# Shaping a minibinder for a sterol carrier protein

The target is a sterol carrier protein from Rhodobacterales, or possibly one domain of it. The site spans helices and loops, where methionines lie alongside polar and charged side chains.

Target sequence: MALQDIADGIRAGLSDMNFEGSLKFDCGKDGVIVLADRSATTQDQETDCTIRISRENLTRLLTGKLNPMTGVMMGKLKISGDMGVAMKLGQLLK

Starting minibinder, 87 residues: SRRLTALGFAALEADEEGEEDEENEVERARLLDFDPNRRSGRIRIEYVRRGVRRVVIIPYTYDPATNIVEARSEDPNRRAAGFFRLQ

Predicted structure:
């Protein structure tokens, strides 16, 4: 699944969420997905929170096949910056 | 008084492998040796996993800008990760 397809799916889901703040999924060489202003894009920018995660594991995270706390525990994702923003996103995705 | 609110927590049994999609319910958490100048220490977490009450004591770090406590252990016998808000 291409990163743009993932971003398009997140954007559609955000219309139903009360997500405040800005967050980036940094997928390394595959690029980034930035959640800001109630939208999701693949254009990089500074954000309050960054989650470093592979494209494959991001897909698993968003489809419920990877628990975020288990992912952090196993080193499959790393959260930096404003952890409160990441925690709010996690609550909305439950 | 100071209280910890669990934002999320996961722990694995020593013989578990792979990815689990299950979070664990935290019943109680307490910082054992909080020092604001060090911003790190050990946290005692009482939680329920698959109907069984368990306890883990693992390292944490504390960010005073957000009041978030990050608890994490990569010890194979105590693999766990969690985030808590200090109030």
């Amino acid at each position: 699944m291409a990163l743009q397809d993932i971003a398009d799916g997140i954007r559609a889901g955000l219309s139903d969420m009360n997500f405040e703040g800005s967050l980036k999924f940094d997928c390394g060489k595959d690029g980034v997905i930035v959640l800001a202003d109630r939208s999701a894009t693949t254009q990089d920018q500074e954000t309050d929170c960054t989650i470093r995660i592979s494209r494959e594991n991001l897909t698993r995270l968003l489809t419920g096949k990877l628990n975020p706390m288990t992912g952090v525990m196993m080193g499959k994702l790393k959260i930096s910056g404003d952890m409160g923003v990441a925690m709010k996103l996690g609550q909305l995705l439950k | 008084s100071r209280r910890l609110t669990a934002l999320g927590f996961a722990a694995l049994e020593a013989d578990e492998e792979g990815e689990e999609d299950e979070e664990n319910e935290v019943e109680r958490a307490r910082l054992l040796d909080f020092d604001p100048n060090r911003r790190s220490g050990r946290i005692r977490i009482e939680y329920v996993r698959r109907g069984v009450r368990r306890v883990v004591i693992i390292p944490y770090t504390y960010d005073p800008a957000t009041n978030i406590v990050e608890a994490r252990s990569e010890d194979p016998n105590r693999r766990a990760a969690g985030f808590f808000r200090l109030q």

Every structure and verdict here comes from computation, and none from measurement.

In the starting model, binder strand 1 sets L7, A10 and L12 against target M87, M69 and M73, respectively. Binder strand 5 brings I68 to target M83 and R72 to target V72, while strand 6 contributes R79, A81 and F83. A binder loop meets target N67 through E20. All mutations are in the binder.

## The loop and the aromatic residue of strand 6

For F9->D, G18->Y and E20->S, the predicted binding verdict is unfavorable. The starting design has a backbone hydrogen bond between E20 and target N67, while F9 and G18 only graze the site. The mutant cannot be placed reliably, so its contacts offer no explanation, and the start remains the running best.

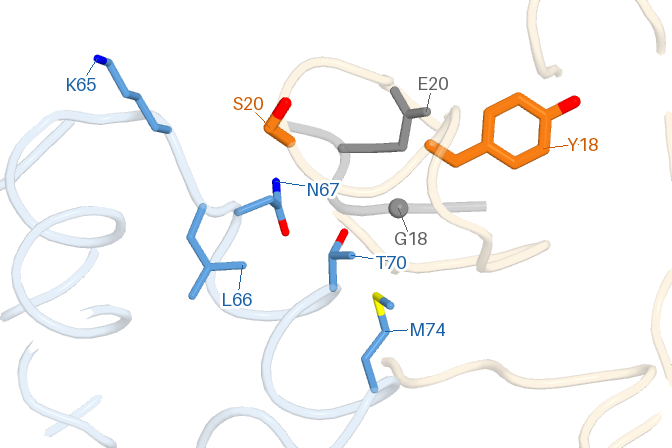
E20->S and G18->Y near target N67, T70 and M74, with old side chains gray, new ones orange and target residues blue. In every panel, a dashed line is a polar contact in that particular model; the text goes by what most predictions agree on, which may be fewer bonds.

It would seem that L12->A with F83->Y leaves predicted affinity higher. Binder A12 still reaches target M73. Tyrosine keeps the ring's contacts with target M69, I79 and M83, trades M87 for V72, and adds a hydrogen bond to the I79 backbone. Meanwhile, binder E19 takes over the backbone pairing with target N67. The new hydroxyl may help, but neither mutation is tested alone. Both enter the running best.

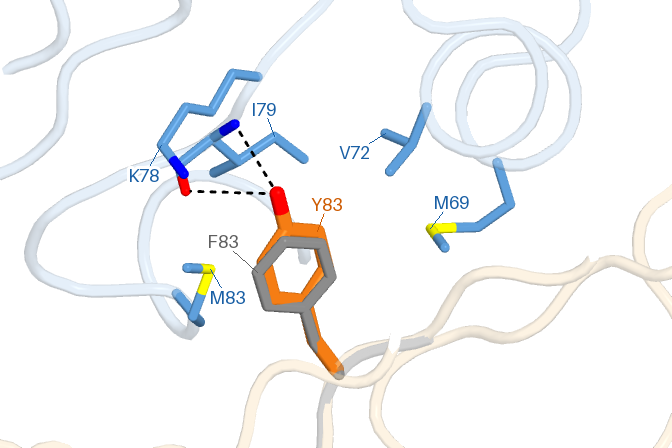
F83->Y among target M69, V72, I79 and M83, with the old binder laid onto the new pose.

With E17->Y and G18->L, modelled affinity is severely compromised. Binder E17 had no lasting partner and G18 only brushed target T70. No dependable pose emerges, and the pair is dropped. Bulky replacements may restrict how this loop bends.

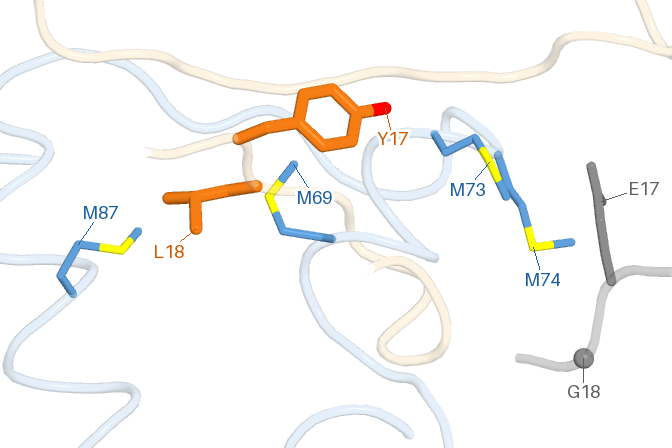
G18->L and E17->Y laid onto the earlier pose, near target M69, M73 and M74.

For this binder, D21->T with Y83->W is predicted to hinder binding greatly. Tryptophan retains the hydrophobic partners of tyrosine and adds target M87, but loses the hydrogen bond to target I79. Binder position 21 exchanges a backbone hydrogen bond to target T70 for contact with K65, and neighboring loop contacts rearrange. A larger ring can thus touch more of the target in a poorer design.

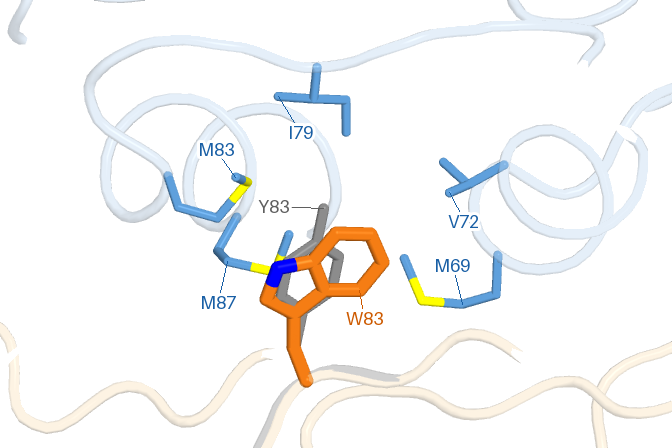
Y83->W beside target M69, I79, M83 and M87, with the old binder laid onto the new pose.

## Strand 5 and the acidic loop

The computed outlook for I68->M, R72->Y and A80->F is strongly negative. In the running best, I68 rests on target M83, and R72 hydrogen-bonds to the backbone of target V72 and M73. Losing arginine's donors or crowding binder position 80 could be responsible, but the mutant's placement is too uncertain to tell.

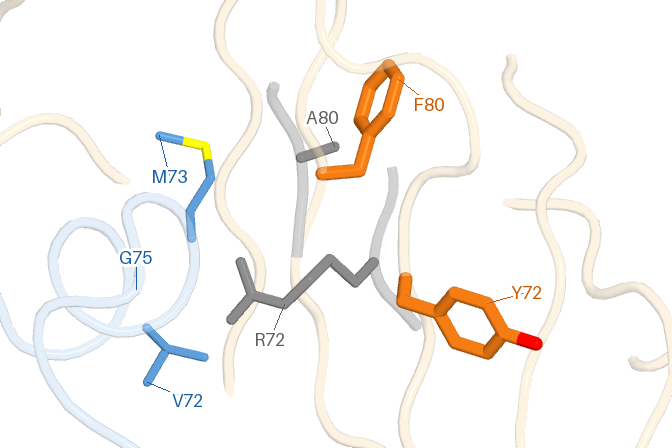
R72->Y and A80->F near target V72, M73 and G75.

Looking at A12->N and E19->D, the predicted verdict is neutral, and the running best stands. Asparagine still meets target M73. Aspartate loses target M74 but preserves the contact with L66, the backbone pairing with N67 and the salt bridge with K76. The shorter acid apparently does most of the same work.

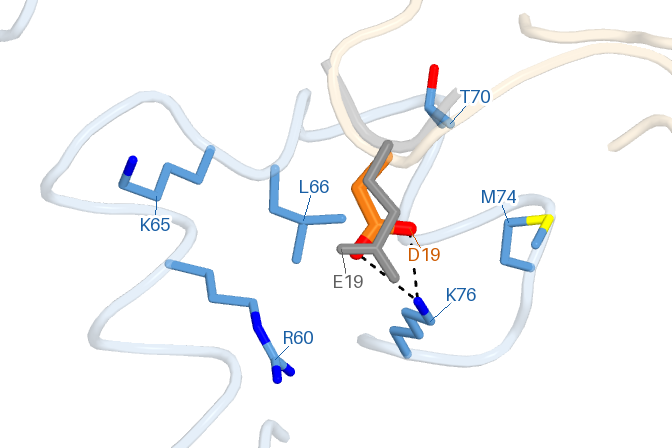
E19->D near target L66, M74 and K76.

G18->T with E70->L appears to leave modelled affinity lower. Threonine reaches target M73 and leucine reaches target M83, but the salt bridge from binder E70 to target K78 disappears and the pose shifts. The added packing may not repay the loss of that charge pair.

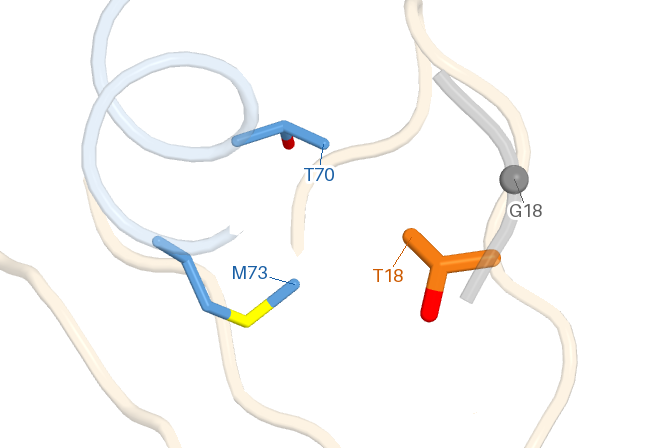
G18->T beside target T70 and M73, with the old binder laid onto the new pose.

## The sheet against the methionines

With G8->A, A12->L and E74->V, expected affinity falls sharply. Binder A8 settles against target M69, L12 meets target M73, and V74, like the glutamate before it, has no steady partner. Elsewhere, binder A10 loses target M73, and E19 loses target L66 and M74. These changes do not identify which mutation is costly, and the set is discarded.

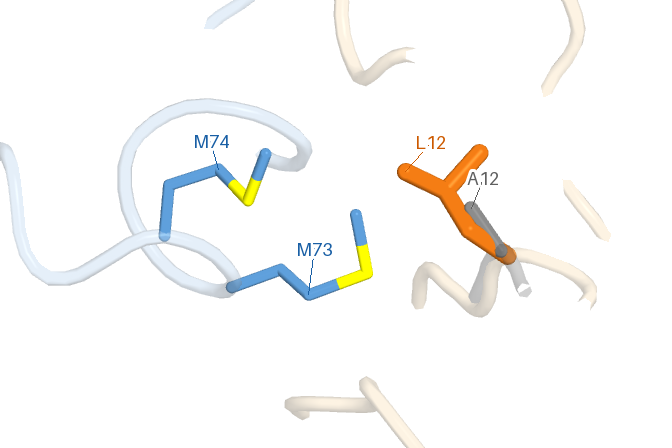
A12->L beside target M73 and M74.

E20->D with Y83->L is expected to hinder binding severely. Of tyrosine's partners, leucine keeps only target M69, and it cannot supply the hydroxyl's hydrogen bond. Binder position 20 loses target K65, and the pose moves. Leucine plausibly lacks the reach and flat face needed to span this patch.

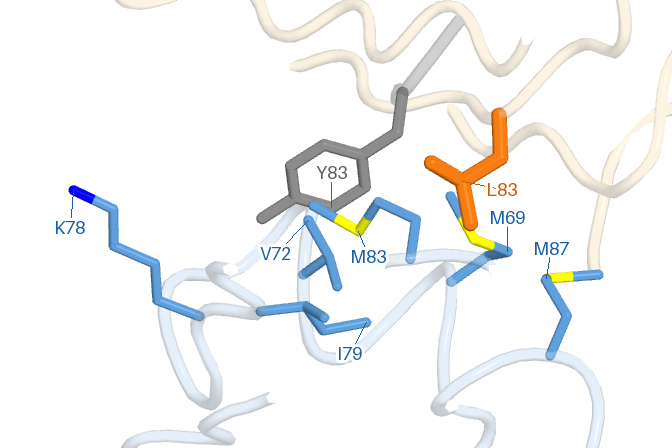
Y83->L among target M69, V72, I79 and M83.

For A11->L and E70->G, the predicted outlook is very poor. Binder A11 had only skimmed target M73, whereas E70 paired with target K78. Glycine removes that charge and may loosen strand 5, although the mutant yields no trustworthy pose to confirm this.

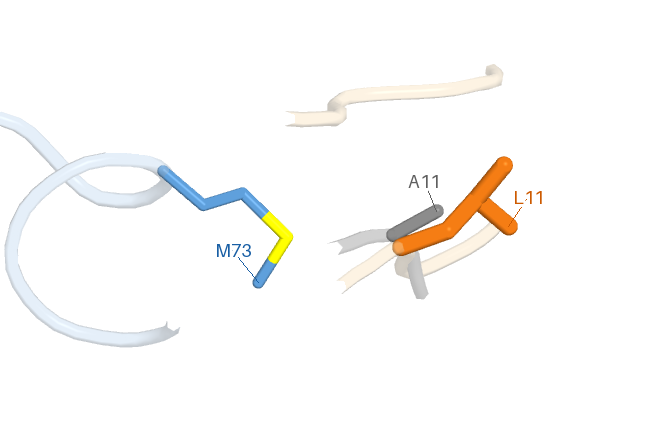
A11->L next to target M73.

On G8->F with Y83->L, the computed verdict is heavily unfavorable. One mutation puts a ring where glycine lay close to target M69, and the other removes the ring that spanned target M69, V72, I79 and M83. Crowding and lost packing are both possible, but the mutant's position is unresolved.

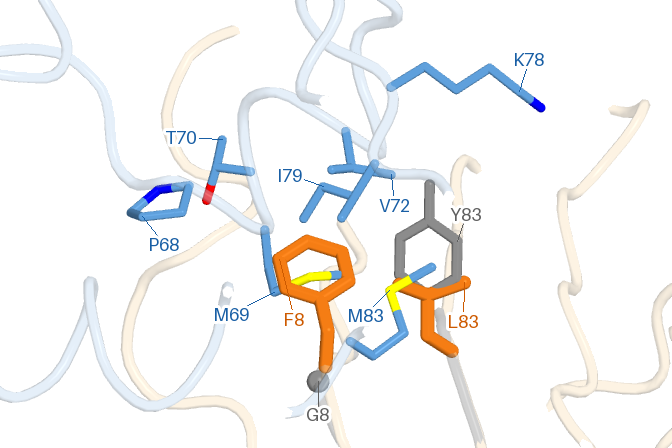
Y83->L and G8->F laid onto the earlier pose, near target M69, V72, I79 and M83.

It would seem that L7->F, E19->S and E20->S lower predicted affinity. Binder position 7 moves from target M83 to M87. S19 gives up the salt bridge to target K76 and the backbone pairing with N67, while S20 trades target K65 for a backbone hydrogen bond to T70. Short, neutral serines probably substitute poorly for glutamates beside these lysines.

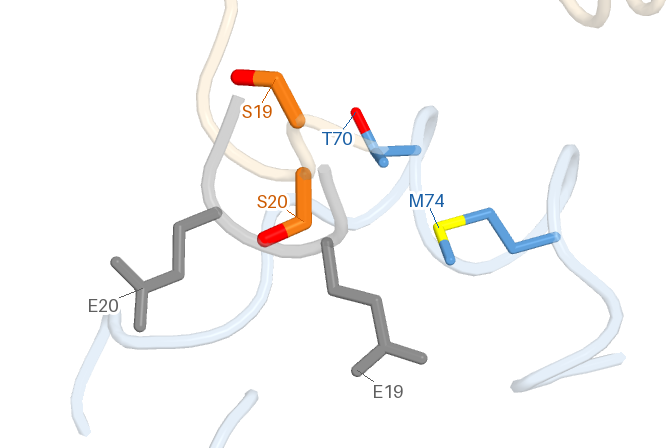
E19->S and E20->S near target T70 and M74, with the old binder laid onto the new pose.

With A12->L, A80->V and A81->L, modelled affinity is improved, and all three join the running best. Binder L81 keeps target V72 and M73 and extends to M69, while positions 12 and 80 meet target M73 much as before. The pose shifts, bringing the backbone of binder L7 into a hydrogen bond with target Q91. Fuller packing by L81 is a reasonable inference, since flexible methionines mold well around leucine, but its effect is not isolated.

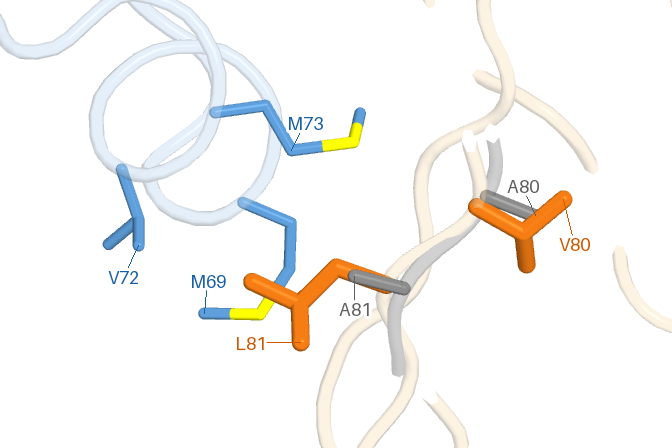
A81->L and A80->V by target M69, V72 and M73, with the old binder laid onto the new pose.

## Strand 1 and its neighbors

For this binder, A10->T with D21->W greatly hinders predicted binding. Threonine keeps alanine's contacts with target M69 and T70. Tryptophan leaves target K65 for P68, G90 and K94, and in the shifted pose binder L7 and E20 lose their hydrogen bonds to target Q91 and N67. The large ring may pull the loop out of register.

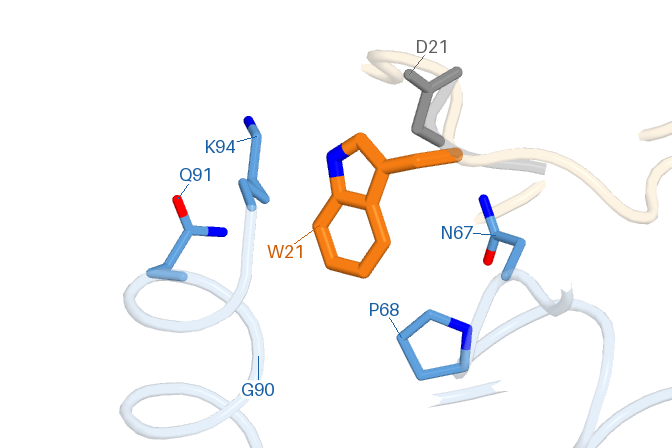
D21->W near target P68, G90 and K94, with the old binder laid onto the new pose.

The modelled outlook for L7->F, A11->G and G18->Y is strongly negative. Phenylalanine keeps target M87 but loses both the packing and the backbone hydrogen bond at Q91. Binder G11 loses a faint contact with target M73 and may weaken its strand. Binder Y18 gains target T70 and M74, evidently without compensating.

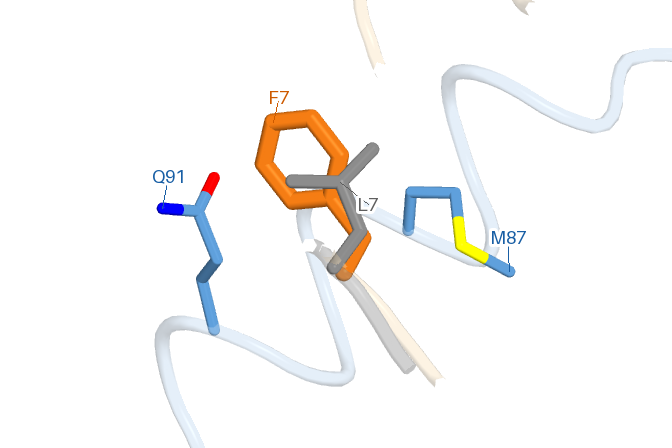
L7->F beside target M87 and Q91.

Looking at E22->D, L81->A and Y83->L, the predicted verdict is very unfavorable. In the running best, the E22 backbone bonds to target N67, L81 covers target M69, V72 and M73, and Y83 now lies against target M69, M83 and M87 without its earlier hydrogen bond. The mutant has no reliable pose. Shrinking both strand 6 residues probably hollows out the hydrophobic center.

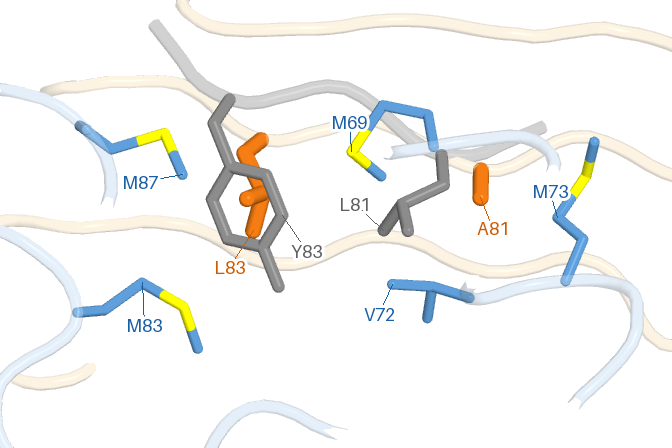
Y83->L and L81->A near target M69, V72, M73, M83 and M87.

G8->A with R85->E appears to leave computed affinity higher, and both pass into the running best. Where glycine grazed target M69, alanine nestles against M69 and M87, and binder E23 gains a hydrogen bond to target N67. Binder position 85 has no steady contact before or after, though its charge could act at a distance. The added methyl may fill a small gap, but G8->A also appeared in a much poorer mutant, so any benefit may depend on its surroundings.

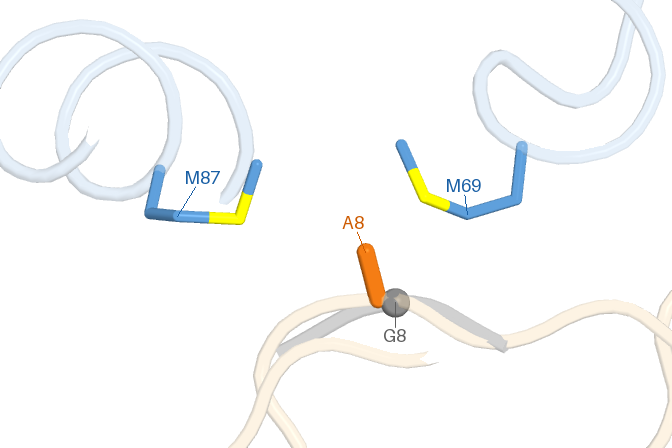
G8->A beside target M69 and M87.

With D21->V and I68->K, predicted affinity is badly compromised, and neither is kept. Valine moves from target K65 to N67, and lysine loses isoleucine's contact with target M83. The pose shifts, breaking the backbone hydrogen bonds from binder L7 and F9 to target Q91 and N67. A charged side chain facing methionine and a hydrophobic one in the acidic loop may both be mismatched.

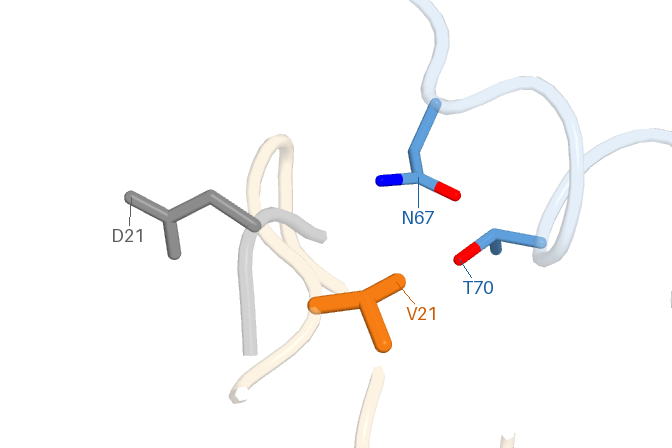
D21->V near target N67 and T70, with the old binder laid onto the new pose.

## The interface as a whole

The overall best design carries G8->A, A80->V, A81->L, F83->Y and R85->E, with position 12 restored to leucine. Its interface is confidently modelled, and its predicted binding is far better than that of the start.

Final sequence: SRRLTALAFAALEADEEGEEDEENEVERARLLDFDPNRRSGRIRIEYVRRGVRRVVIIPYTYDPATNIVEARSEDPNRRVLGYFELQ

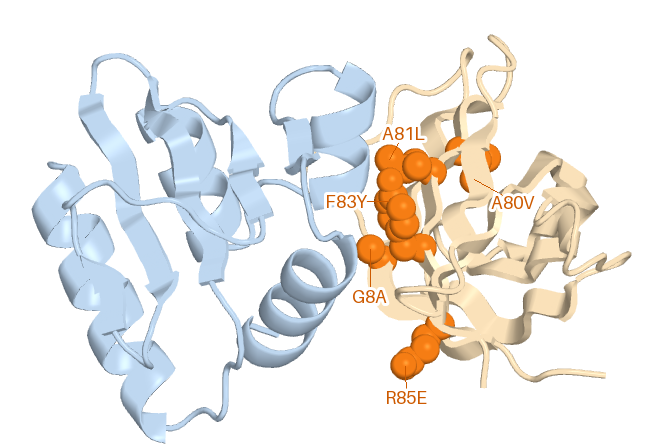
The final complex, with the target pale blue, the binder pale orange and side chains that differ from the start as orange spheres.

The predictions favor a hydrophobic sheet face fitted to the target's methionines. Small binder residues, A8 and A10, lie against target M69. Larger aliphatic ones reach further: L7 to target M87, I68 to target M83, and L81 across target M69, V72 and M73. Tyrosine is the favored residue at binder position 83, while position 12 seems tolerant.

Around this center, the models favor an acidic loop. Binder E20 forms salt bridges with target R60 and K76, and binder F9, E20, E22 and E23 hydrogen-bond to target N67, mostly through their backbones. The binder's L7 backbone holds target Q91, and its R79 holds the backbone of target M73.

Because mutations came in groups, the cautions are provisional. In the binder, the predictions disfavor leucine or tryptophan at 83, phenylalanine at 7 or 8, larger residues in place of G18, and replacement of D21, I68 or E70. New contacts tend not to help when they come at the expense of the backbone hydrogen bonds that align the binder with the site.